Mutating a helical minibinder against a DUF5675 domain-containing protein

The target, a DUF5675 domain-containing protein from Alphaproteobacteria (possibly one domain of it): MRQARLVRTSTGDHGTMGVLVLRGRDDPLHVIEPPWRDNRRNRSCIPGGTYDVLPHLSPRFGRCLLVAAVDGRSHILFHAGNVGGDVERGLRSHTEGCLLPGLRRGRLDAGKGLQRAVLSSRTALRHLMAWAAGEPFSLEISDANGLLS

The starting binder, 94 residues long: SLIARHRPLFRRIERYLERLWERVISVAREVPTPLTRRMAVKLFILISQVADLIDEIEEGREFDRRKFREMLRKYRQAKRDFRAQRREARAYLQ

The predicted pose of the binder on its target:
């Protein structure tokens, strides 16, 4: 089974940043998620741990990836998007708990002023799905300095 | 402002790290080893951490000179590791 590792490096009101390392490749991806909000549905990034990730076809997002069996959550996906700010603090988010990959980091005004962002998200998702080759893979989520549980 | 004074420096470090990462990838294509792959990943994570620092400053967090100096030490170590790795890869190709 292919293995991927998401190493979270920063979290705050403007989102949770991480690096997605794909076993066997030397070109990781950037990821943005919402802030950690105690695994609250529709508000928080998901807990650290190990998950199975499955090929998925979303009516809303088309071909994407499903992160399976997340405690207290449903429909956690890798899908395209750029920002993951805290909507309760007036920031823009393209997701309620999903993982948004990107080839590059940047800053983007998604309607609420400049926010931290990932860029080239559709291309990054395509690269991730190509690496997975239509098969399930294992995802380990951890943080670099004990920033998140 | 404090952000204005340090932002050009962080951008220069970010660009340098990106160029270094590209060079490591170039070596990895010639001599694909677990070591070259690991170095490429290490540099990418460091680039992300520099970008995190820039974002935190833009978002109004207080600039921490000690954290910045620690990041510079990691950056210098990465340059040394790359030089050693490149020499090893070139010796292999001979």
């Amino acid at each position: 089974m292919r293995q991927a590792r998401l190493v979270r490096t920063s979290t705050g009101d403007h989102g949770t940043m991480g690096v997605l390392v794909l076993r066997g490749r030397d070109d990781p991806l950037h990821v943005i998620e919402p802030p950690w909000r105690d695994n609250r549905r529709n508000r928080s990034c998901i807990p650290g741990g190990t998950y199975d990730v499955l090929p998925h076809l979303s009516p809303r997002f088309g071909r994407c990836l499903l992160v399976a069996a997340v405690d207290g959550r449903s429909h956690i996906l890798f899908h395209a998007g750029n920002v993951g700010g805290d909507v309760e603090r007036g920031l823009r988010s393209h997701t309620e708990g999903c993982l948004l990959p990107g080839l590059r980091r940047g800053r983007l005004d998604a309607g609420k002023g400049l926010q931290r962002a990932v860029l080239s998200s559709r291309t990054a998702l395509r690269h991730l799905m190509a690496w997975a080759a239509g098969e399930p893979f294992s995802l380990e989520i951890s943080d670099a300095n004990g920033l998140l549980s | 402002s404090l952000i204005a004074r340090h932002r050009p420096l962080f951008r220069r470090i970010e660009r340098y790290l990106e160029r270094l990462w590209e060079r490591v990838i170039s070596v990895a294509r010639e001599v694909p080893t677990p070591l070259t792959r690991r170095m490429a990943v290490k540099l990418f994570i460091l680039i992300s951490q520099v970008a995190d620092l820039i974002d935190e400053i833009e978002e109004g967090r207080e600039f921490d000179r000690r954290k910045f100096r620690e990041m510079l030490r990691k950056y210098r170590q990465a340059k040394r590791d790359f030089r050693a790795q490149r020499r090893e890869a070139r010796a292999y190709l001979q």

The site is a set of strands and their neighboring loops. The binder lays its second helix along them, from the target's acidic D26 loop, across nonpolar V19, V21 and P28, past polar T9 and S10, to a basic patch of R105, R107 and R116. Its first helix also reaches the acidic loop. However plausible they look, all the structures and binding effects here are computed, not measured.

Trial 1 makes R37->N and E59->Y. Binder R37 lies along the target's G24, R25 and D26, hydrogen bonding to the G24 backbone, while E59 rests against target H14 and forms a salt bridge with R116. The pair ranks worse than the starting design. N37 only grazes D26, and Y59 keeps H14 but trades the salt bridge for a hydrogen bond to the R116 backbone. Asparagine is probably too short to follow the loop, though the two mutations cannot be separated.

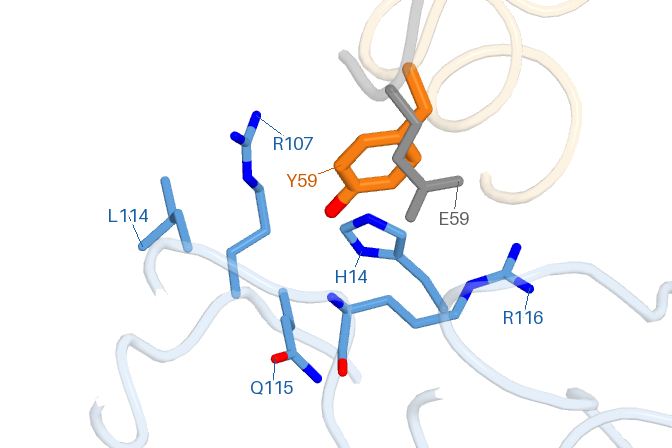
Binder E59->Y near target H14, R107 and R116, with the old side chain gray, the new one orange and target residues blue. In every panel, a dashed line is a polar contact in that particular model; only those that persist from model to model count as bonds in the text.

Trial 2 combines R37->D, at that same loop contact, with F44->W. Binder F44 sits against the target's V19, P28, L29 and H30. The predicted loss is large. D37 has no lasting contact with the target, and W44 keeps its predecessor's partners except L29. A short acid is a poor match for a loop carrying D26 and D27, which may explain the loss, but the bulkier ring could contribute too.

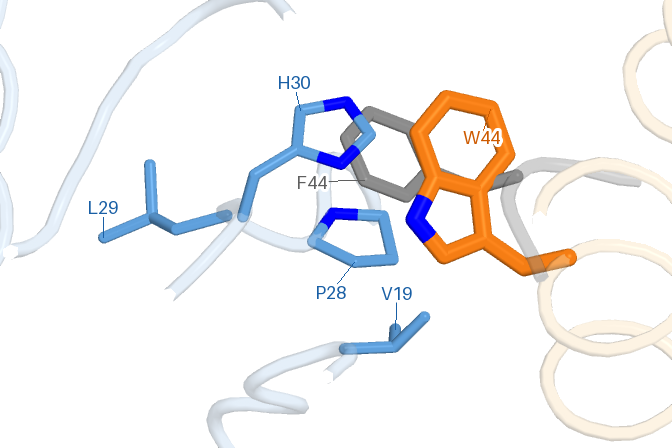
Binder F44->W beside target V19, P28, L29 and H30.

In trial 3 the mutations are E56->F and E59->K. Binder E56 just brushes target S10 and R116, and E59 is the partner of H14 and R116. Together they are predicted to destabilize the complex severely. The binder can no longer be placed reliably, so there are no new contacts to read. Removing acids and adding a lysine beside the target's arginines plausibly turns attraction into repulsion.

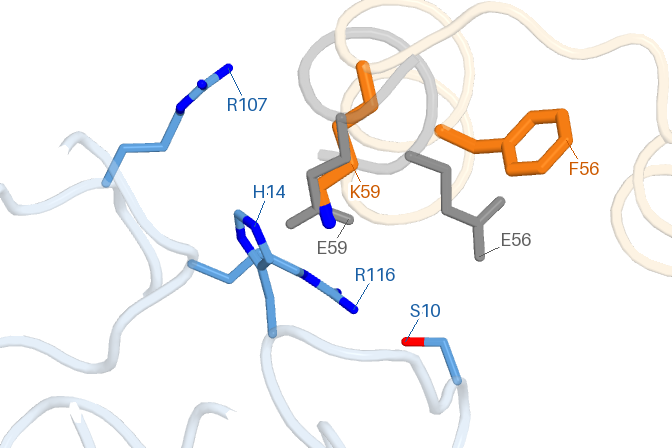
Binder E56->F and E59->K with target S10, H14, R107 and R116.

Trial 4 puts tryptophan at both positions from trial 2, with R37->W and F44->W. The original side chains cover the target's G24 to D26 loop and the patch around P28, respectively. Predicted affinity is much lower. W37 reaches target V21, R25 and D26 but lacks the hydrogen bond to G24, and W44 now lies against D26 and P28, away from V19 and H30. Every replacement of R37 has come with a loss, suggesting that this pose needs a long, basic hydrogen bond donor, although each had a companion mutation.

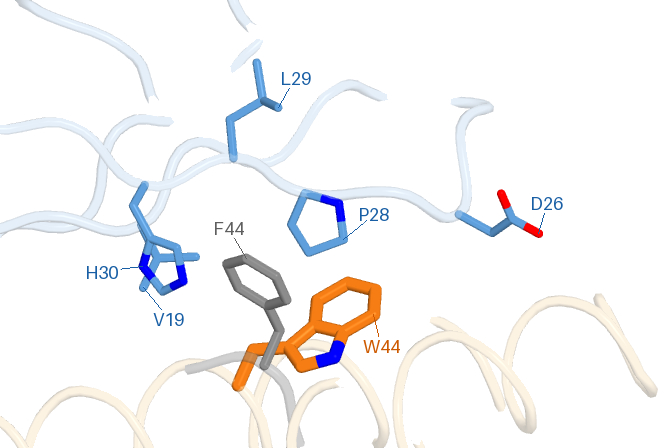
Binder F44->W among target V19, D26, P28, L29 and H30.

Trial 5 tries E56->K and E58->S. Binder E56 has only its glancing contact with target S10 and R116, and E58 leans on R107. The predicted effect is negative. Neither new residue holds on to the target, and binder S48 loses a hydrogen bond to R105. As in trial 3, this end of the helix has become more positive while facing arginines, which is the likeliest cause.

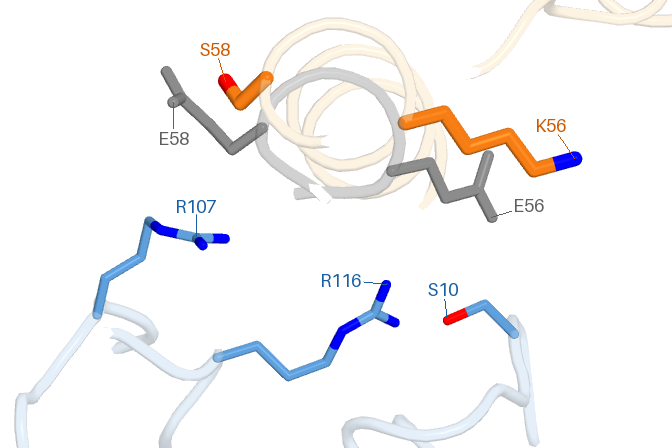
Binder E56->K and E58->S near target S10, R107 and R116.

Trial 6 pairs V41->G with D52->Q. Binder V41 touches target V21 and P28, while D52 hydrogen bonds to T9, contacts S10 and forms a salt bridge with R105. The ranking is essentially unchanged, and the starting design remains the running best. G41 makes no contact, and Q52 hydrogen bonds to S10. Meanwhile the first helix picks up contacts, binder E14 with target R107 and W21 with V19, which may offset what was removed.

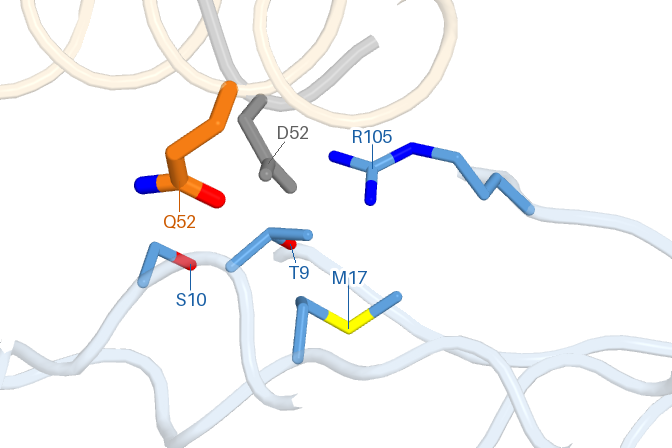
Binder D52->Q with target T9, S10, M17 and R105.

Trial 7 introduces S48->N and D55->A. Binder S48 hydrogen bonds to target R105 through both backbone and side chain, and D55 forms salt bridges with R105 and R107 while resting on R116. This design ranks far worse. N48 turns to target V19 and hydrogen bonds to H30, and A55 retains only the contact with R116. Both positions have let go of R105, and alanine cannot balance any of the patch's charge, so either mutation could account for the drop.

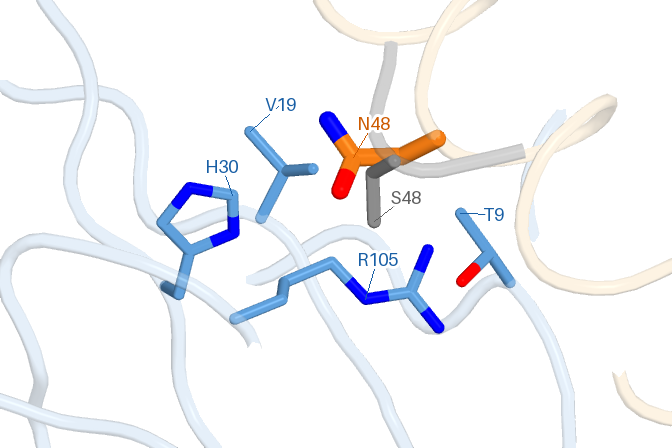
Binder S48->N among target T9, V19, H30 and R105.

Trial 8 makes A51->F and M71->L. Binder A51 touches target R105, whereas M71, on the third helix, is outside the interface. The result is a predicted gain, and this becomes the running best, with both mutations carried forward. F51 lies against R105, and L71 still does not meet the target. An aromatic ring offers an arginine far more surface than a methyl group does, making F51 the likelier source, though L71 might help within the binder. The first helix also shifts, with binder E14 pairing with target R107 and W21 moving from D27 onto V19 and P28.

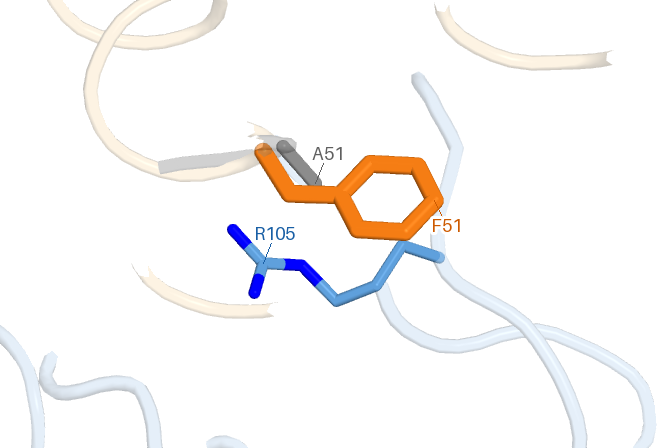
Binder A51->F against target R105.

Trial 9 applies W21->N and S48->L to that design. Here binder W21 covers target V19, P28 and H30, and S48 hydrogen bonds to T9 and R105. There is a heavy predicted loss, and no dependable arrangement of the complex emerges. Presumably asparagine cannot cover the nonpolar patch, and leucine brings bulk without a hydroxyl into a polar spot. Both larger replacements of S48 have accompanied large losses, though neither was tested alone.

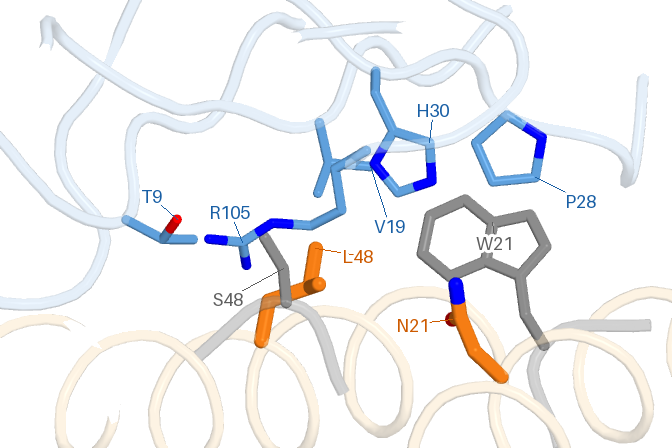
Binder W21->N and S48->L with target T9, V19, P28, H30 and R105.

Trial 10 combines T36->G with F44->W. Binder T36 makes no persistent contact, and F44 now touches only target P28. Predicted affinity stays about the same, so neither mutation is kept. G36 remains clear of the target, W44 meets D26 as well as P28, and binder E18 gains a salt bridge to target R104. Tryptophan is thus tolerated here, which points toward position 37 in trials 2 and 4, with the caveat that those used a different background.

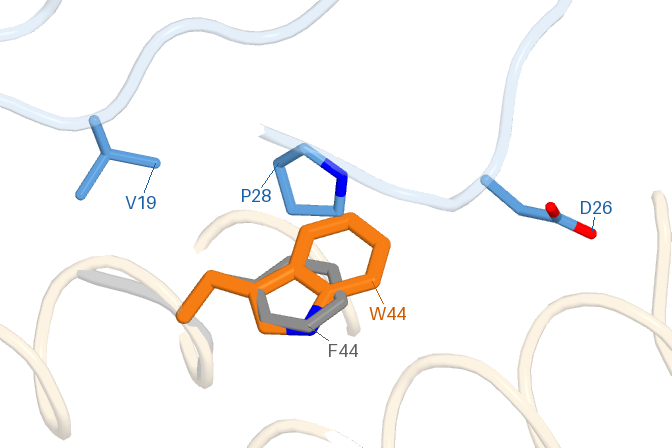
Binder F44->W near target V19, D26 and P28.

In trial 11, E14->V accompanies F51->D. Binder E14 has the salt bridge to target R107, and F51 lies against R105. The change is predicted to destabilize the complex. V14 loses touch with the target, and D51 contacts R105 without forming a salt bridge. Binder W21 also leaves target V19, P28 and H30 for D27, undoing its move in trial 8. An acid is evidently no automatic match for an arginine, and position 51 may need a flat face more than a charge, although the lost E14 pairing could also matter.

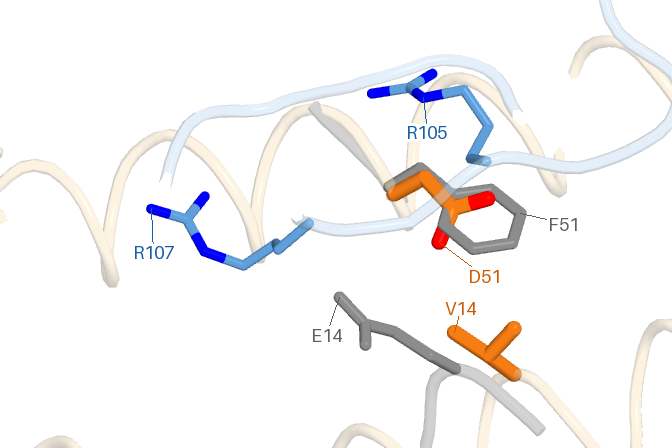
Binder E14->V and F51->D with target R105 and R107.

Trial 12 makes V41->I and Q85->F. Binder V41 contacts target V21, and Q85, on the third helix, has no partner on the target. Predicted affinity is higher, and both mutations are carried into a new running best. I41 stays against V21, F85 remains outside the interface, and binder E56 gains a hydrogen bond to target S10, while R37 loses a salt bridge to D26. Isoleucine may fit V21 more snugly, but glycine was tolerated here in trial 6 and F85 could act indirectly, so the contacts do not settle the cause.

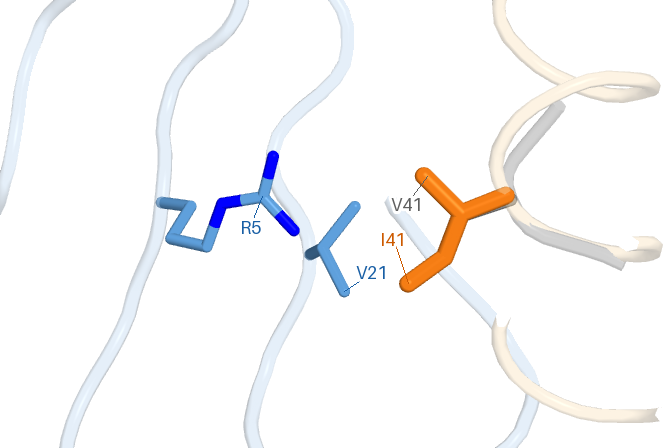
Binder V41->I beside target R5 and V21.

Trial 13 tries L2->E and Y16->F, both on the binder's first helix, where neither original residue engages the target. The predicted effect is neutral. The new side chains make no contact either, as expected for positions outside the interface, and the running best stands.

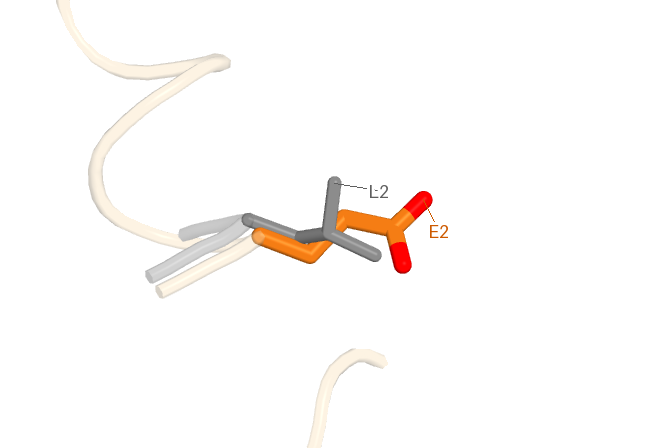
Binder L2->E, with no target residue near enough to be drawn.

Trial 14 makes E58->Q and E59->A. Binder E58 now forms a salt bridge with target R107, and E59 still pairs with R116 and touches H14. The design ranks about level with the running best and is not kept. Q58 only skims R107, A59 keeps H14, and binder D52 picks up a salt bridge to R116. These outer glutamates seem dispensable when other acids cover the arginines. That hints that the added lysine or the mutation at 56 mattered in trials 3 and 5, and N37 in trial 1.

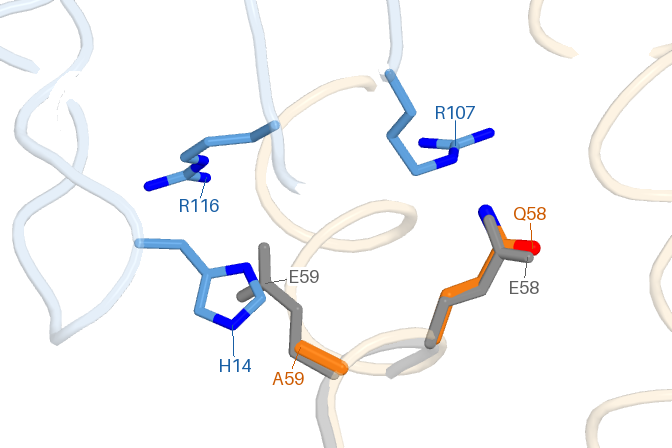
Binder E58->Q and E59->A near target H14, R107 and R116.

Trial 15 pairs F51->H with E58->K. The old residues lie against target R105 and form a salt bridge with R107, respectively. No real change is predicted, and the running best stays. H51 keeps the R105 contact, consistent with a ring being what suits this position. K58 sits close to R107 despite the like charge, and the salt bridges from binder E14 to R107 and D55 to R116 disappear. The contacts do not explain why this costs so little.

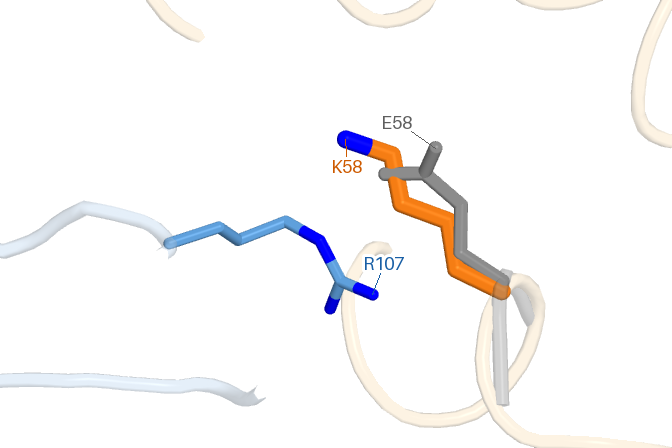
Binder E58->K next to target R107.

The overall best is the design from trial 12, carrying V41->I, A51->F, M71->L and Q85->F. It ranks far better than the start, and its interface is predicted with confidence.

Its sequence: SLIARHRPLFRRIERYLERLWERVISVAREVPTPLTRRMAIKLFILISQVFDLIDEIEEGREFDRRKFRELLRKYRQAKRDFRAFRREARAYLQ

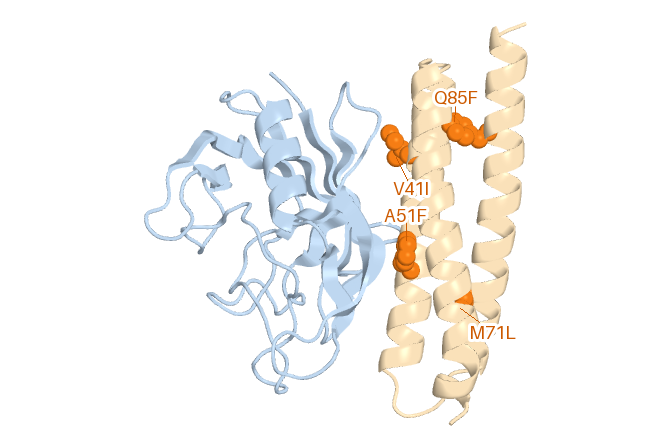
The final complex, with the target pale blue, the binder pale orange and the side chains that differ from the start as orange spheres.

The predictions favor a binder that covers the target's nonpolar patch, with W21 over V19, P28 and H30, an aromatic residue at 44 against P28, and I41 and I45 against V21 and V7. In the middle, they favor a small hydroxyl at binder position 48 for target T9 and R105, a ring at 51 against R105, and a hydrogen bonding side chain at 52 near T9 and S10. At the basic patch, binder D55 reaches R105, R107 and R116, supported by E14, E58 and E59, of which the last two are more forgiving. R37 seems to matter in the starting pose, though in the final one binder I25, A28 and R29 meet the acidic loop instead.

The changes to avoid are a larger residue at 48, a small polar one at 21, an acid at 37 or 51, removal of D55, and replacement of E56 together with a neighboring glutamate in a way that adds positive charge. Because the mutations came in pairs, each of these preferences is an inference from predicted outcomes.